Designing an antibody against archaeal phosphomevalonate dehydratase

A threonine at the start of a helix offers hydrogen bonds through both its backbone and its hydroxyl group. It lies among loops and hydrophobic side chains on our target, the small subunit of archaeal phosphomevalonate dehydratase.

The target sequence is: MKHIQLKGRTISKGQVEGEAIVSHKPISFLGGVNDDGIIIDKENELYGKSIKDKIFVFPTGKGSTVGSYVIYALAKKGILKGIINSQCEVIVATGAILGKIPLVDNIDISKINNGDRVIINGDNGTIKLFKEE

The starting antibody Fv is: VH: QVQLVESGGNVVQPGRSLRLSCTASGFTIKNSYMHWVRQAPDKGLEWVAIITKNDSIGFYADSVKGRFTISRDNSKDTLYLQMNSLRAEDTAVYYCAKHIVNIDDDDAIDVWGQGTTVTVSS VL: DIQMTQSPSTLSASVGDRVTITCRASQSVSDVLAWYQQKPGKAPKLLIYKASTLQSGVPSRFSGSGSGTEFTLTISGLQPDDFATYYCQQDKLGLTFGQGTKVEIK

Predicted structure:
């Protein structure tokens, strides 16, 4: 197993490790993720999959202020534990900061596959990515 | 038919407390994000508070934070606003409101109650 | 917080007129903008959300446009039922309303 380090920008501090779950489409937390952390957007490639206990990787968020409160609620329940973005959108940033979810953006998420083990270091803006061979 | 009916508005002195209620019919408030929005006689609309679905976590405008508490009783489909340490500037019509949810975005309030009037005066 | 400024504050118009109301945000709200109609003694009613999407049951003479910091509500062929106050509202960062535009009979 080899590892790669990616350098991005810290949006929300903290460190967390987990298995990556990757969407290549923007995420709306209000309409696209239910209270149990299941993707309910039928047009998303992750439809029916859970983000619980995973590092959620997606290009950017969309939607309204209520999406920030959804992120907070998921964080309080221990469902959402870390986020990696290509470019973080204000709704996601606000929710992650409120919920104390580590978040790093300016990451080329095409380098991260479903199932990869990742470490987010939100204190210095780095991602450690472990690839299976 | 989706309806929201507010009650509990009254005339009270500064520093007193008041509890507003909002009863929902035609939907289950547990499944919705619910707001309180107020309108002072000489002012436009002002958002006051939101409660999350299921988990009942409240968020507040800075003007009421620490004094007001949003809550609900899902078994009665009733939303509440506990208003403590009332001030003259809290005088308004208070609306209970439901946030729209759609698959792509949710950026509007689609159902409003008729409002209940709170007057804070000495 | 994002300030929302509507213009004009008051507008006099006749039945049949085309009416345009402008809403400006102090910073970009993308397309996360709604328009409400409110008549005296009544609750607000949602007209348009996501800047240009017409709410179900709202007459097609209402339309919205814009993104970022500048938005427009247009009423084509004003009807007697349209004399009311109109509010824009952003929901991108917090929830804030414009101060309102009153449309009055000329």
């Amino acid at each position: 197993m080899k590892h790669i380090q990616l350098k991005g920008r810290t949006i929300s501090k903290g460190q967390v490790e987990g298995e990556a779950i990757v969407s290549h489409k923007p995420i709306s937390f209000l309409g696209g993720v239910n209270d149990d952390g299941i993707i309910i957007d039928k047009e998303n490639e992750l439809y029916g999959k859970s983000i619980k206990d995973k590092i959620f990787v997606f290009p950017t968020g969309k939607g309204s202020t209520v999406g920030s409160y959804v992120i907070y609620a998921l964080a309080k329940k221990g469902i959402l534990k870390g986020i990696i973005n290509s470019q973080c959108e204000v709704i996601v940033a606000t929710g992650a900061i409120l919920g104390k979810i580590p978040l790093v953006d300016n990451i080329d998420i095409s380098k991260i596959n479903n199932g990869d083990r990742v470490i987010i270091n939100g204190d210095n803006g780095t991602i450690k990515l472990f690839k299976e061979e | 038919q989706v309806q929201l009916v507010e009650s509990g508005g009254n005339v009270v002195q500064p520093g007193r407390s008041l509890r507003l209620s909002c009863t929902a019919s035609g939907f289950t408030i547990k499944n919705s994000y619910m707001h309180w929005v107020r309108q002072a006689p000489d002012k436009g609309l002002e958002w006051v508070a939101i409660i999350t679905k299921n988990d009942s976590i409240g968020f507040y405008a800075d003007s009421v934070k620490g004094r007001f508490t949003i809550s609900r009783d899902n078994s009665k489909d009733t939303l509440y606003l506990q208003m403590n340490s009332l001030r003259a500037e809290d005088t308004a019509v208070y609306y209970c409101a439901k946030h729209i949810v759609n698959i792509d975005d949710d950026d509007a309030i689609d159902v409003w109650g008729q409002g209940t009037t709170v007057t804070v005066s000495s | 917080d994002i300030q929302m400024t509507q213009s004009p504050s008051t507008l006099s118009a006749s039945v049949g007129d085309r009416v345009t109301i402008t809403c400006r945000a102090s910073q970009s709200v993308s397309d996360v903008l709604a328009w409400y109609q409110q008549k005296p003694g009544k609750a607000p009613k949602l007209l348009i959300y996501k800047a240009s999407t017409l709410q179900s049951g709202v007459p097609s003479r209402f339309s919205g446009s814009g993104s970022g910091t500048e938005f427009t509500l247009t009423i084509s062929g004003l009807q007697p039922d349209d004399f009311a106050t109109y509010y824009c509202q952003q929901d991108k960062l917090g929830l804030t309303f414009g101060q309102g535009t009153k449309v009055e009979i000329k």

All structures and binding effects described here are computed, not measured. Numbering is sequential along each chain. Antibody residues are labelled heavy or light, and all others belong to the target.

Initially, light CDR3 hydrogen bonds to that threonine, T65, while heavy CDR2 lies along the helix from V66 to K77. Heavy CDR3 meets the loops around L30 and G63.

1. After light L93I, the predicted affinity is about the same as at the start. This CDR3 position trades a hydrogen bond from its backbone to T65 for packing on V90, and heavy D105 stops packing on G63. The gains and losses may balance, and the starting design is retained.

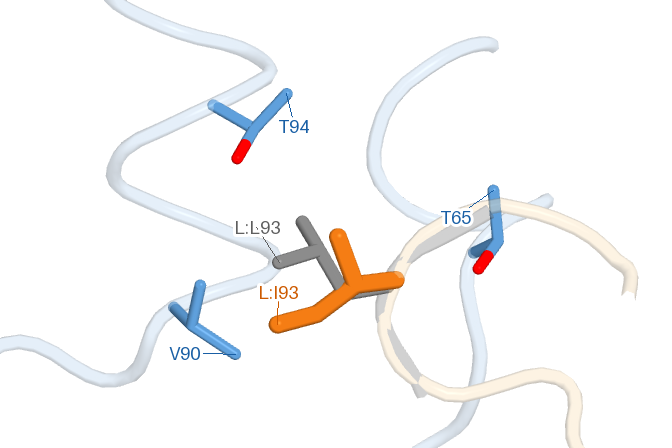
Light L93I is shown with the old side chain gray, the new one orange, and target T65, V90 and T94 blue. In every panel, a dashed line is a polar contact in that particular model; only those that persist from model to model count as bonds in the text.

2. Light G94L is predicted to reduce affinity and is dropped. The backbone still hydrogen bonds to T65, but heavy I50 loses its packing on V66. Glycine takes little space and permits unusual backbone angles, either of which may matter in this loop.

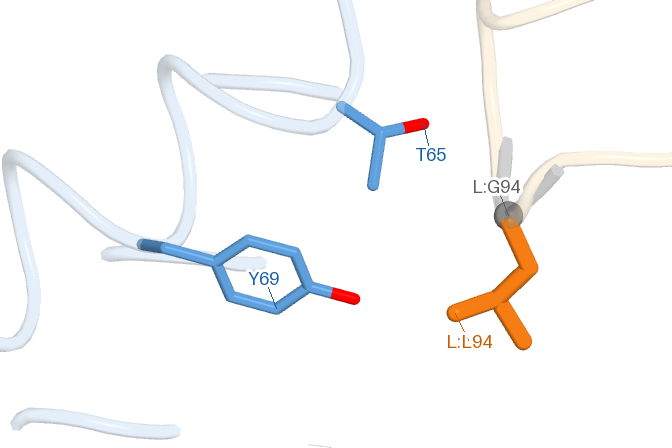
Light G94L is shown beside target T65 and Y69.

3. The computed effect of heavy F59Y, I100P and N102M with light G94S is strongly detrimental. Originally, heavy F59 packs on Y69 and Y72, heavy I100 and N102 graze L30 and G31 respectively, and light G94 bonds to T65. The variant cannot be placed reliably on the target, so it is discarded with no single mutation to blame.

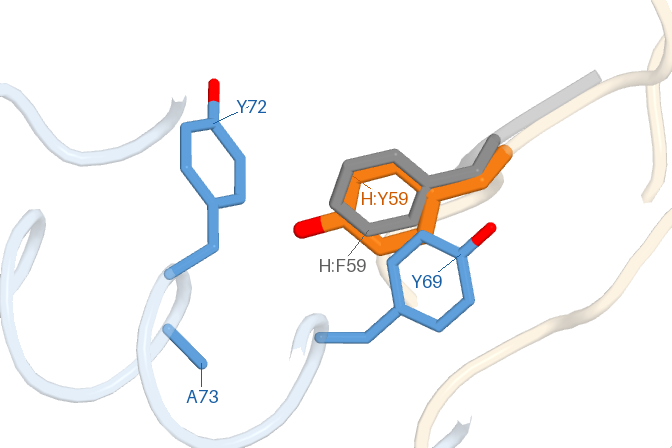
Heavy F59Y is shown with target Y69, Y72 and A73.

4. After heavy D55F, the modelled affinity is lower. The CDR2 aspartate packs against K77 and forms a salt bridge with it, whereas phenylalanine keeps only the packing. Heavy K53 also loses contact with D35, although heavy I103 gains G31. Losing the charge pair is the likely cost, and aspartate stays.

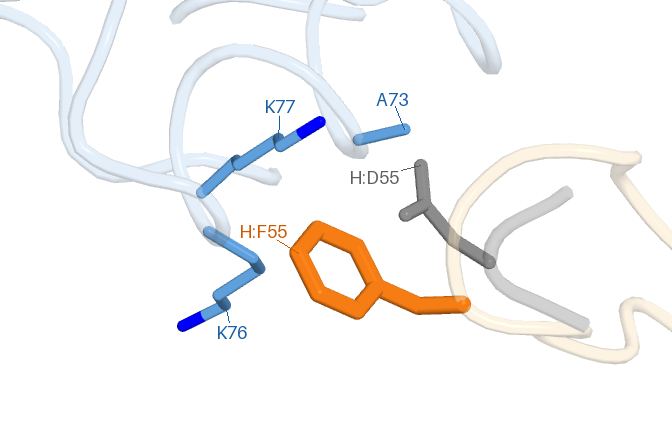
Heavy D55F is shown near target A73, K76 and K77.

5. Heavy T52A is classed as affinity-reducing in the prediction and is not kept. Threonine only brushes Y69, and alanine makes no steady contact. Heavy K53 gains a salt bridge to D35, but heavy D55 loses K77 and heavy I50 loses V66. The threonine may therefore help position its CDR2 neighbours.

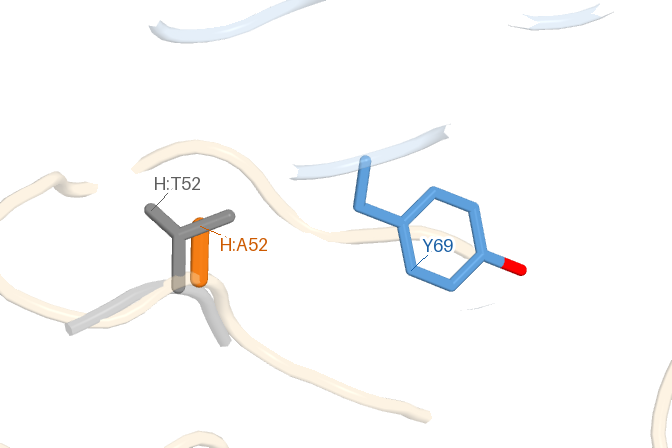
Heavy T52A is shown next to target Y69.

6. Combining heavy D55R, V101E and D107N with light D91P has a very unfavorable predicted effect. No dependable complex emerges, and the set is rejected. The original residues supply the K77 salt bridge, packing on L30 and S64, and hydrogen bonds to T65. Charge reversal, an acid beside leucine or a constrained backbone could each contribute.

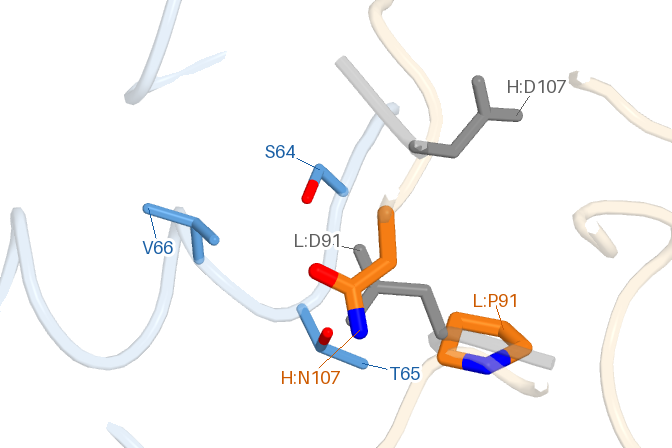
Light D91P and heavy D107N are shown with target S64, T65 and V66.

7. After heavy Y33F, the expected affinity is essentially unchanged. Both CDR1 rings pack on L30, V66 and V70, suggesting that this hydrophobic patch has little need for the hydroxyl. Elsewhere, light D91 loses some hydrogen bonding to T65 and heavy I50 leaves V66, without evident net cost. Tyrosine remains.

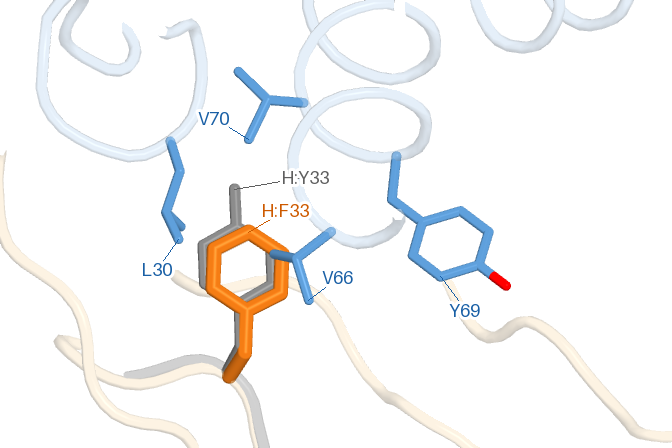
Heavy Y33F is shown among target L30, V66, Y69 and V70.

8. Heavy F59L, I100F, D105E and D107P together are predicted to reduce affinity sharply. They replace the ring against Y69 and Y72, a glancing contact with L30, a hydrogen bond partner for the G63 backbone and a contact with S64. The new binding geometry is too uncertain to explain the loss, and none is kept.

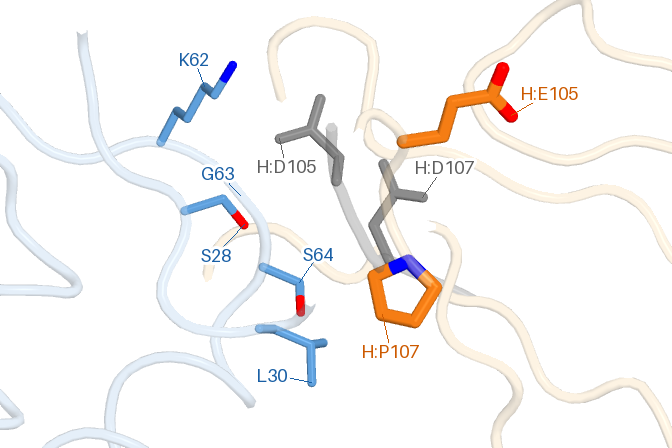
Heavy D105E and D107P are shown with target S28, L30, K62, G63 and S64.

9. The effect of light L95F on modelled binding is favorable. Leucine at this CDR3 position packs only on T65, while phenylalanine also reaches V66 and Y69. The broader ring probably covers the helix better, outweighing packing lost by heavy Y33, heavy I50 and light D91. This variant becomes the best design so far.

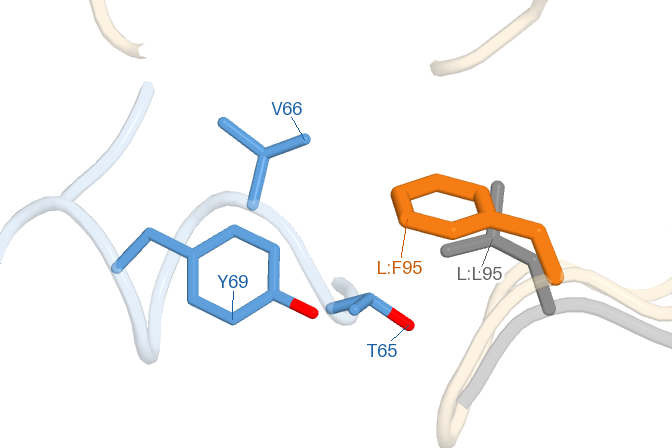
Light L95F is shown against target T65, V66 and Y69.

10. After light V32Y is added, the predicted affinity is higher. The CDR1 valine packs only on S64, but tyrosine also lies against G63 and hydrogen bonds to its backbone. Glycine leaves the main chain accessible, which plausibly suits a long ring with a polar tip. Heavy D107 meanwhile shifts its packing from S64 to L30. The mutation is carried forward.

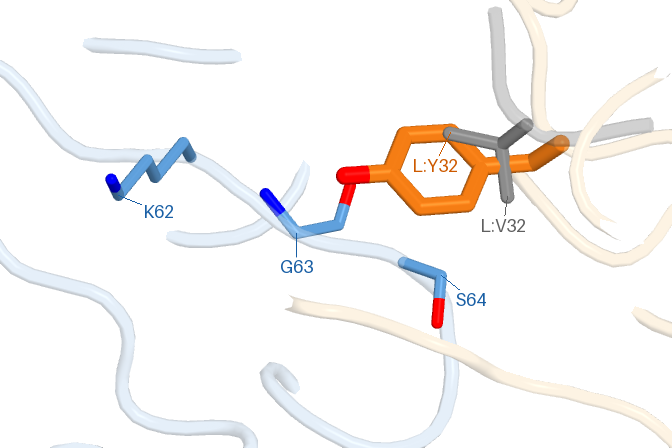
Light V32Y is shown beside target K62, G63 and S64.

11. Light K92Y is computed to be roughly affinity-neutral against the best design so far. Lysine forms a salt bridge with E89, bonds to the G63 backbone and packs on I91. Tyrosine hydrogen bonds to E89 and packs on S64, V90 and I91, preserving the backbone-to-backbone bond with T65. Added packing seems to offset lost polar contacts, and the mutation is not adopted.

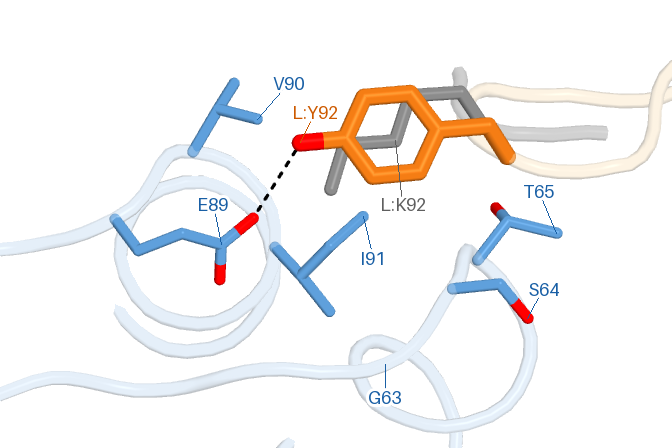
Light K92Y is shown with target G63, S64, T65, E89, V90 and I91.

12. The predicted effect of heavy I57Y and D107E with light D91L and K92Y is favorable, and all are carried forward. Heavy Y57 extends the packing on Y72 and A73 to K76, while heavy E107 preserves contacts with L30 and S64. Light L91 gives up hydrogen bonding to T65, and light Y92 loses the E89 salt bridge but gains V90. Wider helix coverage may help, but only light K92Y has been tested alone, so credit cannot be assigned.

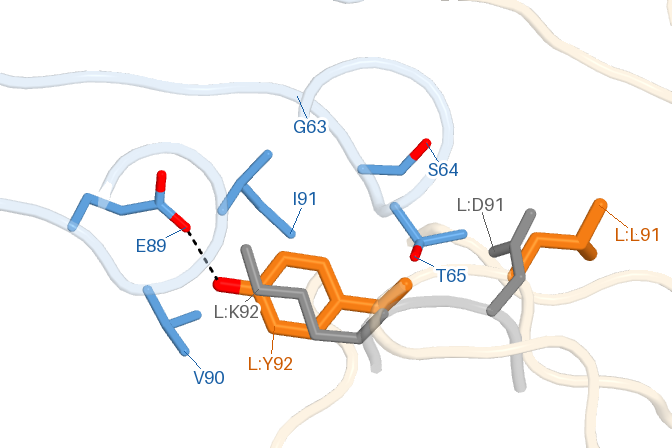
Light K92Y and D91L are shown with target G63 to T65 and E89 to I91.

13. After heavy Y57F, E107N and I109L with light F95L, the computed affinity is lower. Heavy F57 keeps the same helix contacts, and heavy position 109 makes no lasting contact either way. Heavy N107 still bonds to S64 but loses L30, as does heavy V101, and light L95 no longer reaches Y69. The last loss fits the earlier advantage of phenylalanine, though the others may contribute. The variant is set aside.

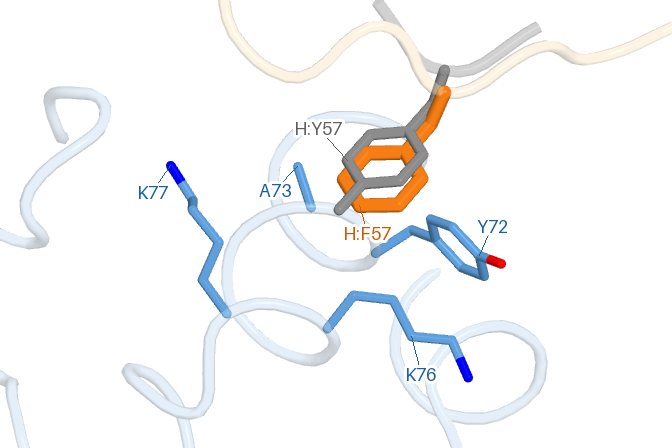
Heavy Y57F is shown along target Y72, A73, K76 and K77.

14. Heavy Y33T, D55N, Y57K and I103V are jointly predicted to be strongly affinity-reducing and are discarded. The antibody shifts on the target. Heavy T33 loses the packing on V66, and heavy N55 leaves K77 for D35. Heavy K57 replaces helix packing with a positive charge near K76, while heavy position 103 stays peripheral. Lost aromatic surface and poorer charge pairing probably both contribute.

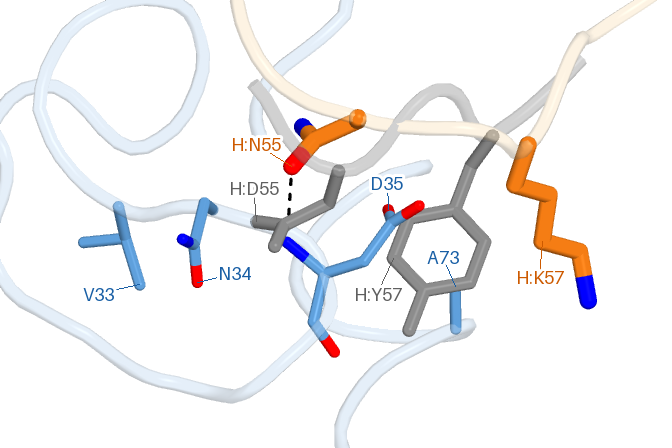
Heavy D55N and Y57K are shown near target V33, N34, D35 and A73, with the old binder laid onto the new pose.

15. The effect of light Y92R on predicted binding is about neutral. Arginine gives up packing on V90 and I91 for a salt bridge with E89 and a hydrogen bond to the G63 backbone, and its loop bonds more extensively to T65. Polar contacts and packing again appear interchangeable here, so tyrosine is retained.

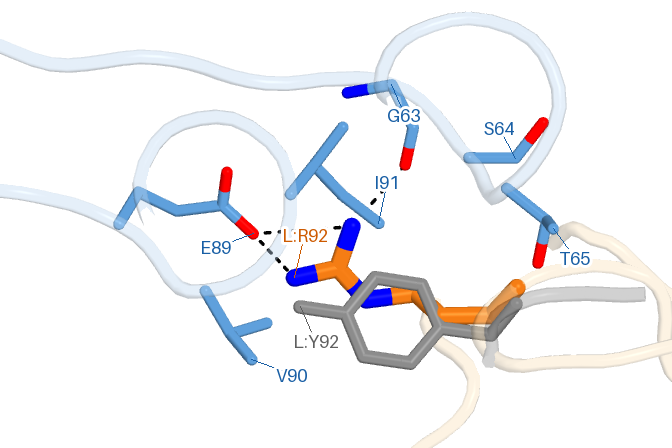
Light Y92R is shown with target G63, S64, T65, E89, V90 and I91.

The best design overall is variant 12, carrying heavy I57Y and D107E with light V32Y, D91L, K92Y and L95F. Its interface is modelled with confidence, and its predicted binding is far better than that of the start.

Its sequence is: VH: QVQLVESGGNVVQPGRSLRLSCTASGFTIKNSYMHWVRQAPDKGLEWVAIITKNDSYGFYADSVKGRFTISRDNSKDTLYLQMNSLRAEDTAVYYCAKHIVNIDDDEAIDVWGQGTTVTVSS VL: DIQMTQSPSTLSASVGDRVTITCRASQSVSDYLAWYQQKPGKAPKLLIYKASTLQSGVPSRFSGSGSGTEFTLTISGLQPDDFATYYCQQLYLGFTFGQGTKVEIK

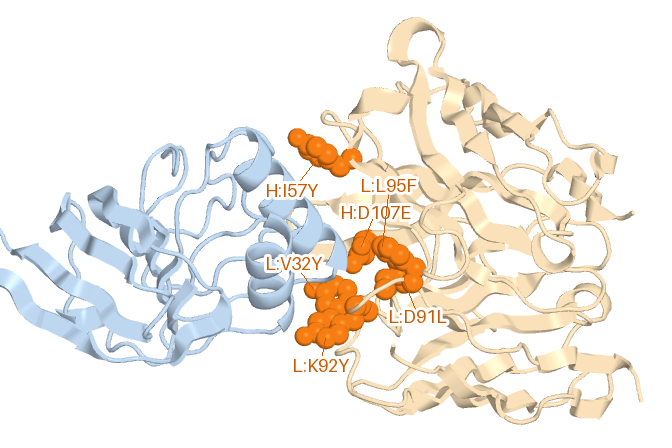
The final complex is shown with the target pale blue, the binder pale orange, and side chains that differ from the start as orange spheres.

Against this target, the predictions favor aromatic side chains along the helix and the loop before it. The clearest cases are light F95 against T65 and Y69, and light Y32 against G63 and S64. Rings at heavy positions 33, 57 and 59 cover the helix from V66 to K76, although their individual worth is less certain. Around them, the predictions favor an acid at heavy 55 facing K77, threonine at heavy 52 and glycine at light 94. Light 92 accepts lysine, arginine or tyrosine, each keeping a backbone bond to T65.

The changes to avoid are loss of the K77 charge pair, a bulky residue at light 94 and trimming of heavy 52. Prolines in the CDR3 loops and positive charges facing K76 or K77 also warrant caution, though that evidence comes only from combined mutations.